The surface this nanobody covered belongs to an archaeal transcription factor zinc-finger domain-containing protein. It combined an extended N-terminal loop, a group of helices bearing aromatic and aliphatic side chains, and a small patch of neighboring strands. Every structure and effect described here was predicted by a model, and none was checked in the laboratory.

Target sequence: MTTKSLTPEEFEEFLRIGRHVVESEHKQMPRVCPHCGGKMIFKLQSLVKEPEPGDVLVYECDTCGEKVERFFAFPEEYARYFKRSQEEQH

Starting nanobody: DVQLQASGGGSVQAGGSLRLSCVASQNILRFFYMGWYRQVPGSQRERVALIISEFTSYAGSVEGRFTISRDNAKNSIYLQMNNLKPEDSAVYYCRAEGAGDYWGQGTQVTVSS

Predicted complex (target, then binder):
């Protein structure tokens, strides 16, 4: 297990930026199914480091099961946190 | 539809240890962050420890004594509390934020001199 401790000030900034980033990602996902017009439901958010730090979001239609999966690279001011943690093996 | 169940509180003498657990009813990877807060009567809830991805943050008063950890397979976070002091006495709450803001019911920690 490889956790890294940030100072309270560093963590507040990390949290502030991250919350804005995640909110922006969800705003870009469809809420209406592109296939059938049904409701798209948030299913999964996974942090990935390849090809670069970012989130994979998955939404799925509650009517026809159509999935929309999109990758959102982190902006540099957020991504730099994850580049600093490149020492661990997972 | 998200439930957080905190447990592990109790009474100990100063210098003792406790381990708090918080189990989520859903995959905790869906949350932006999770953490522990505490509250004494008449005060606001104060942040104790947060975890987001591989990063952690602690209140200064608990740093070096408390450790937050996460077990994704068990959908749980923990707070290992060592070298407890009377001023650590409080109700401890777990929190998860991400597509909503969720709180557990709290667990009482009482540390006697």

Numbering runs sequentially along each chain, with no antibody scheme. At the start, the binder's CDR2 formed backbone hydrogen bonds with target K4 and L6, and laid hydrophobic side chains against target F11, F14, Y81 and F82. CDR1 covered the helix around target L15, while binder E97 in CDR3 formed a salt bridge with target R19. Each variant was compared with the parent sequence, meaning the best design up to that point.

## Variant 1: I52→M

With I52→M in CDR2, computed binding went up. Isoleucine had touched target F11 and F14, whereas methionine kept only F14, but binder S57 gained a hydrogen bond to the backbone of target L6. The flexible, unbranched side chain may have let CDR2 settle more comfortably against the target's loop. M52 was carried forward.

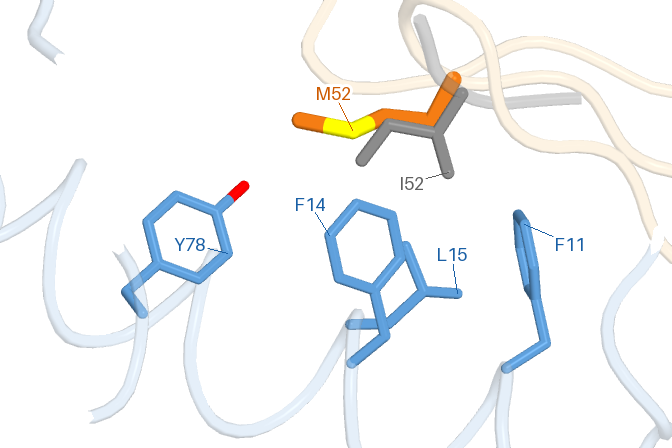
I52→M, with the old side chain in gray, the new one in orange, and target F11, F14, L15 and Y78 in blue. Here and below, any dashes link polar atoms that lie close in one sampled model; the description keeps to bonds found in a majority of the models.

## Variant 2: M52→Y/F55→W

Predicted binding was weaker with M52→Y/F55→W, and the pair was dropped. Tyrosine kept the contact with target F14 and added F82. Tryptophan retained most of the old phenylalanine's neighbors and hydrogen-bonded to the backbone of target Y81, but lost F82. Enlarging both residues may have crowded their shared aromatic patch.

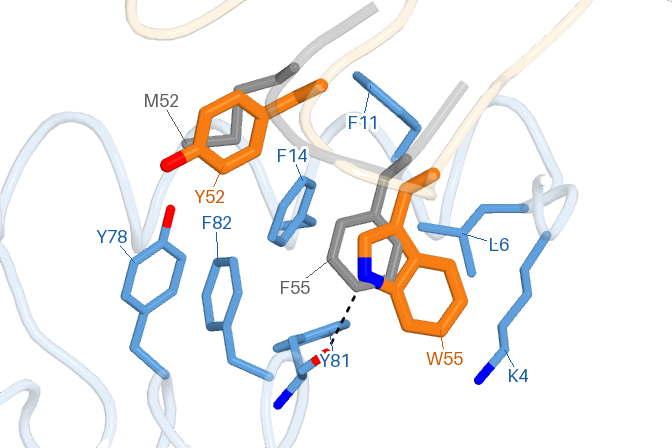
M52→Y/F55→W among target F11, F14, Y78, Y81 and F82.

## Variant 3: E54→S

The CDR2 mutation E54→S was expected to reduce affinity greatly. Glutamate had made a backbone hydrogen bond with target K4, a salt bridge with K49 and a hydrogen bond to S85. The serine variant could not be placed reliably on the target. Since serine can offer the same backbone bond, the missing charge and reach were the likelier problem, and E54 stayed.

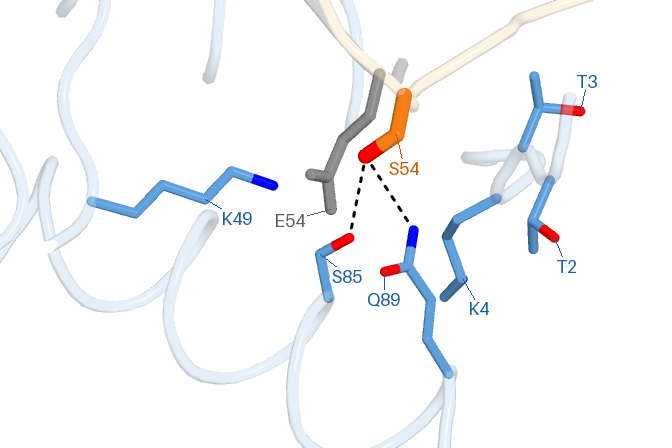
E54→S near target K4, K49 and S85.

## Variant 4: N27→D/F55→S

Computed binding fell steeply for N27→D/F55→S, which was discarded. Binder N27 in CDR1 had only grazed target L44, while F55 had nestled among target K4, L6, F14, Y81 and F82. No dependable model of the new complex emerged. Replacing that well-surrounded ring with a small polar group was the more plausible cause, although neither mutation was tried alone.

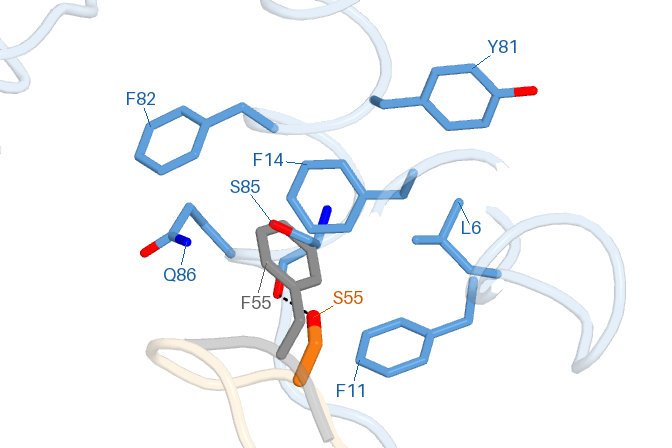
F55→S beside target L6, F11, F14, Y81 and F82.

## Variant 5: L50→I

Predicted binding was weaker after L50→I in CDR2, so leucine remained. It had rested against target F11, and the isoleucine variant's position was too uncertain to assign contacts. These side chains are equal in size, but isoleucine branches closer to the backbone, which suggested that shape mattered here as well as hydrophobicity.

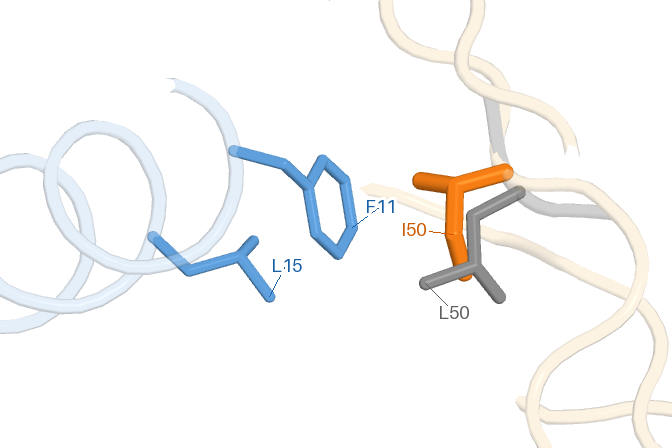
L50→I next to target F11 and L15.

## Variant 6: F55→W

On its own, F55→W was expected to reduce affinity, and it was not kept. Phenylalanine had fitted between the target's N-terminal loop and its helical residues F14, Y81 and F82. With tryptophan, the binding geometry was unclear. The larger indole ring may have been a poor match for that space even without a tyrosine at binder position 52.

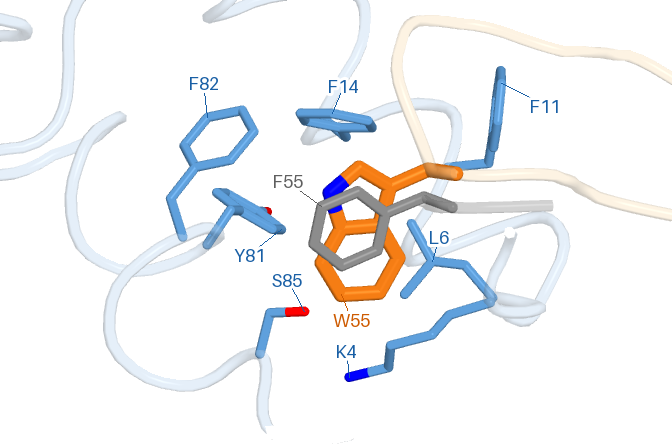
F55→W with target K4, L6, F14, Y81 and F82.

## Variant 7: M52→Y/S57→E

Combining M52→Y/S57→E made predicted binding much weaker, leaving the parent sequence unchanged. Binder M52 had contacted target F14, while S57 had touched F11 and hydrogen-bonded to the L6 backbone. The variant gave no trustworthy arrangement. A long, charged glutamate could have been awkward in the serine's close quarters, but the tyrosine may also have contributed.

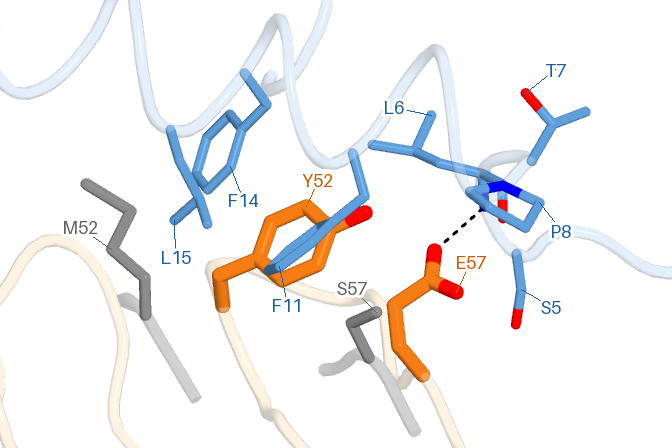
M52→Y/S57→E alongside target L6, P8, F11, F14 and L15.

## Variant 8: S53→L/A99→F

S53→L/A99→F was expected to enhance affinity, and both mutations joined the parent sequence. In CDR2, serine had only brushed target L47 and F82, whereas leucine packed against F82. In CDR3, alanine had scarcely reached target F42, and phenylalanine now met H26.

Binder M52 also gained contacts with target F11 and L15, while binder E54 lost its hydrogen bond to target S85. The larger hydrophobic residues probably filled underused space, though their separate contributions could not be told apart.

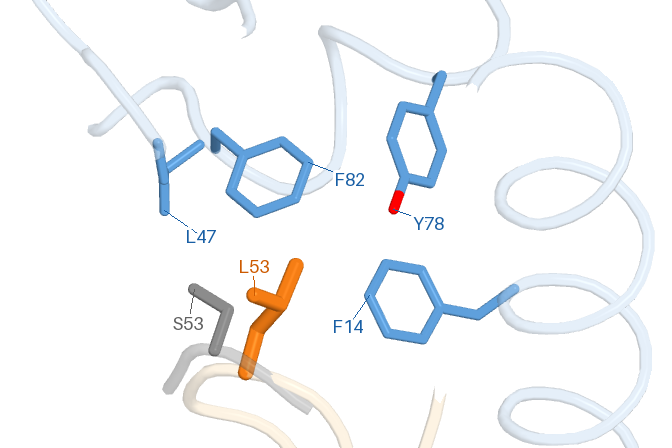
S53→L facing target F14, L47, Y78 and F82.

## Variant 9: F55→W

When F55→W was made in the updated parent sequence, computed binding went down sharply. As in variant 2, tryptophan kept target K4, L6, F14 and Y81 and bonded to the Y81 backbone, but gave up F82. The added hydrogen bond apparently could not make up for the altered fit among the aromatic rings. F55 was retained.

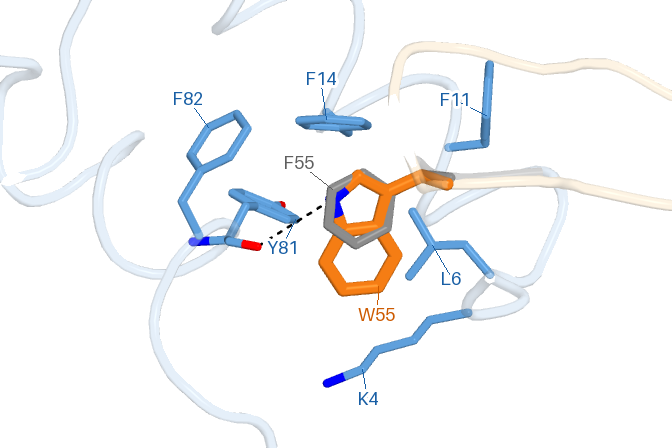
F55→W surrounded by target K4, L6, F11, F14, Y81 and F82.

## Variant 10: F32→L

In CDR1, F32→L gave stronger predicted binding and was adopted. In the parent sequence, phenylalanine had lain against target R19 and V22. Leucine touched L15 and R19 instead, a shift of about one helical turn. A compact aliphatic side chain may have followed this face of the helix better than a flat ring.

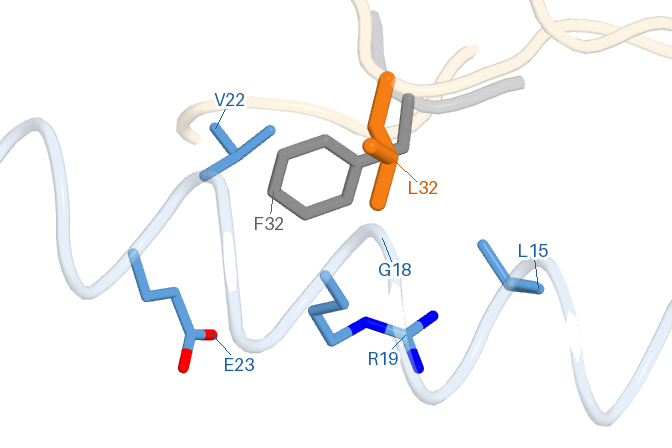
F32→L against target L15, G18, R19 and V22.

## Variant 11: M52→H

Computed binding went down with M52→H, so methionine stayed. Histidine preserved the contacts with target F11, F14 and L15 and added a hydrogen bond to Y78, so the contacts alone did not explain the result. One possibility was that burying a polar ring in this hydrophobic patch cost more than the bond returned.

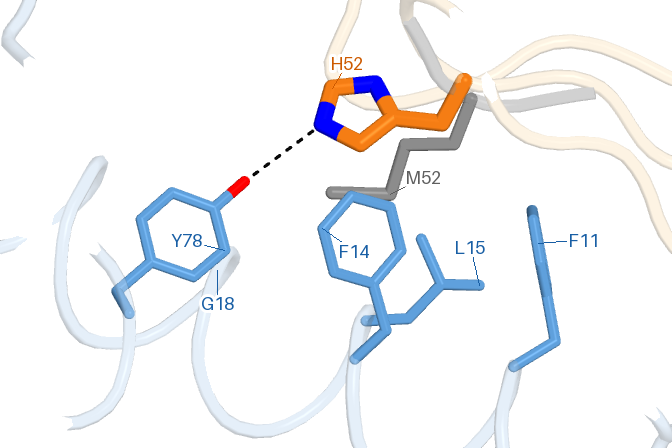
M52→H amid target F11, F14, L15 and Y78.

## Variant 12: M52→H/F55→V

The pair M52→H/F55→V was expected to reduce affinity substantially and was set aside. Histidine again bonded to target Y78 but lost F11. Valine touched target L6, F11 and F14, without the old ring's reach to K4, Y81 and F82. Binder S57 gained a hydrogen bond to the backbone of target T7. The drop exceeded that for M52→H alone, suggesting an added cost from the shorter residue at position 55.

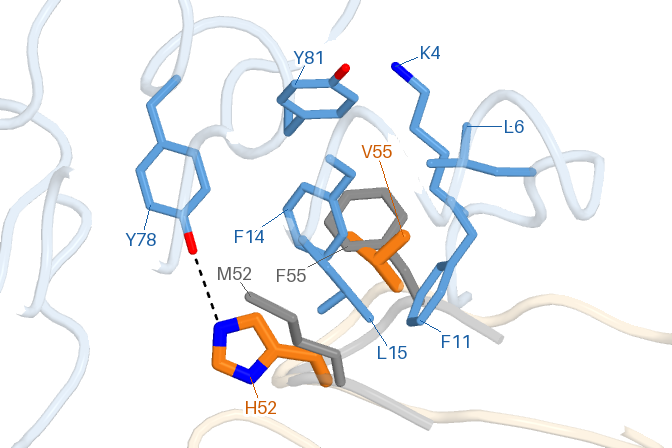
M52→H/F55→V with target L6, F11, F14, Y78 and Y81.

## Variant 13: Y33→R/Y58→Q

Predicted binding was far weaker for Y33→R/Y58→Q, and both tyrosines were kept. Binder Y33 in CDR1 had leaned on target L15, while Y58 in CDR2 had only skimmed S5, L6 and P8. Where the variant sat was uncertain. Arginine may have been unwelcome near the target's hydrophobic L15 and positive R19, but an effect of the glutamine could not be excluded.

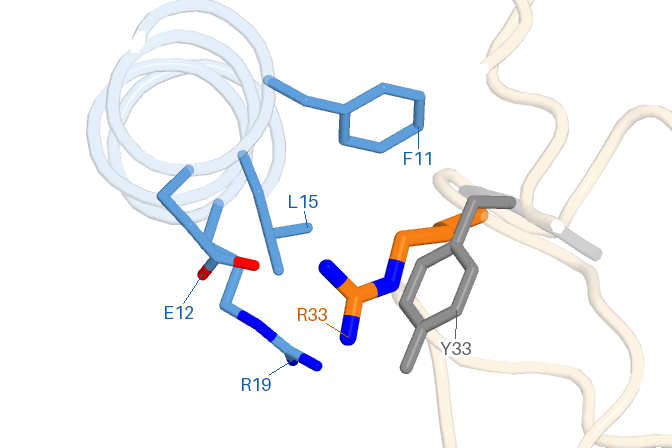
Y33→R near target F11, E12, L15 and R19.

## Variant 14: T56→S

Computed binding rose with T56→S in CDR2, and the mutation entered the parent sequence. Serine preserved the backbone hydrogen bonds with target K4 and L6, and hydrogen-bonded to T3, which threonine had simply rested against. Binder I51 also came into contact with target T3. Removing the methyl group perhaps allowed a closer fit to the loop and a better angle for the hydroxyl.

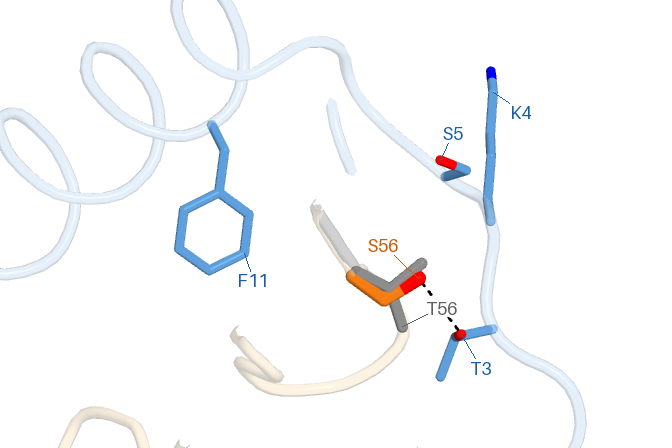
T56→S beside target T3, K4, S5 and F11.

## Variant 15: R30→H/S57→F

R30→H/S57→F brought a large fall in computed binding and was not carried forward. Binder R30 in CDR1 had contacted target F42, and S57 had sat against F11 while bonding to the L6 backbone. The new complex could not be modelled with confidence. Phenylalanine adds bulk and lacks serine's hydroxyl, which might explain the fall, but as in variant 7, position 57 did not change alone.

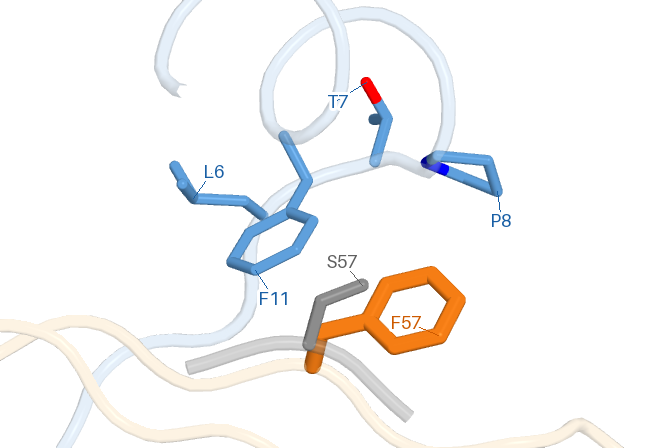
S57→F next to target L6, T7, P8 and F11.

## Variant 16: L53→V

With L53→V in CDR2, predicted binding became much weaker, and leucine was retained. Valine touched target L47 in place of F82. Elsewhere, binder L32 gained target G18, while binder M52 lost target L15. Like the original serine, valine was probably too short to engage F82 well, and its different shape may have shifted the neighboring contacts.

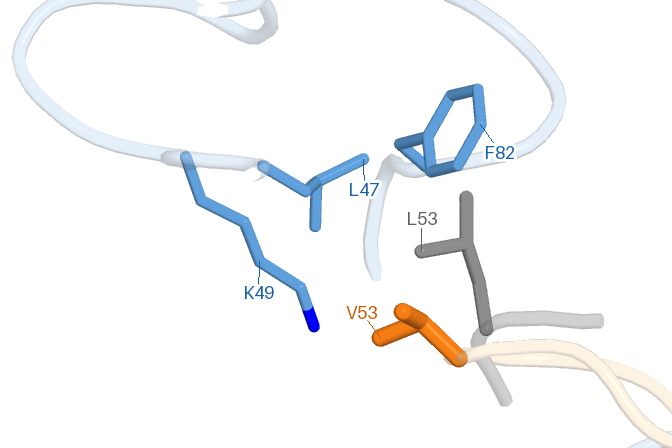
L53→V with target L47, K49 and F82, the old binder overlaid on the new pose.

## The resulting design and the target's preferences

The best design carried F32→L/I52→M/S53→L/T56→S/A99→F. Its predicted binding was far stronger than that of the starting nanobody, and its interface was modelled with confidence.

Final nanobody: DVQLQASGGGSVQAGGSLRLSCVASQNILRFLYMGWYRQVPGSQRERVALIMLEFSSYAGSVEGRFTISRDNAKNSIYLQMNNLKPEDSAVYYCRAEGFGDYWGQGTQVTVSS

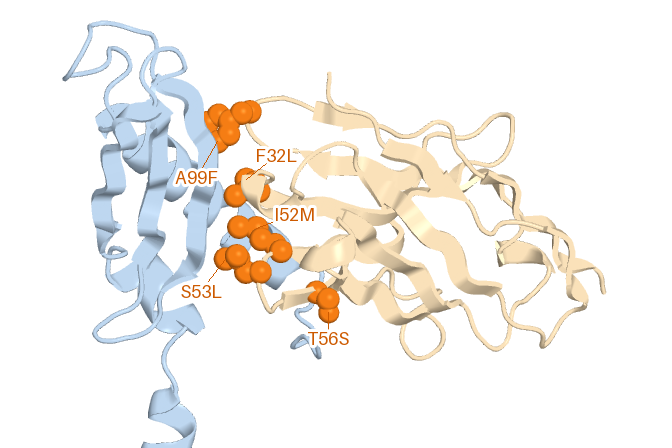
The whole final complex, with the target in pale blue, the binder in pale orange and the side chains that differ from the start as orange spheres.

The predictions favored an interface built on CDR2, with binder positions 54 and 56 pairing their backbones with target K4 and L6. Along this loop, the preferred side chains were polar: glutamate at 54 to meet target K49, serine at 56 for T3, and probably a small hydrogen-bonding residue at 57.

Against the helices, the predictions favored hydrophobic residues of particular shapes. These were leucine at binder position 50 for target F11, flexible methionine at 52 for F11, F14 and L15, leucine at 53 for F82, and phenylalanine at 55, which outperformed every replacement tried. Leucine at 32 suited the surface around target L15 and R19. Binder R30, Y33, E97 and F99 completed the rim, though none was tested individually.

The changes to avoid, according to these models, were enlarging or shrinking binder F55, trading E54 for a short neutral residue, placing a polar ring at 52, and using side chains that branch near the backbone at 50 or 53. Within the aromatic patch, a well-fitted hydrophobic side chain was favored over one that offered an extra hydrogen bond.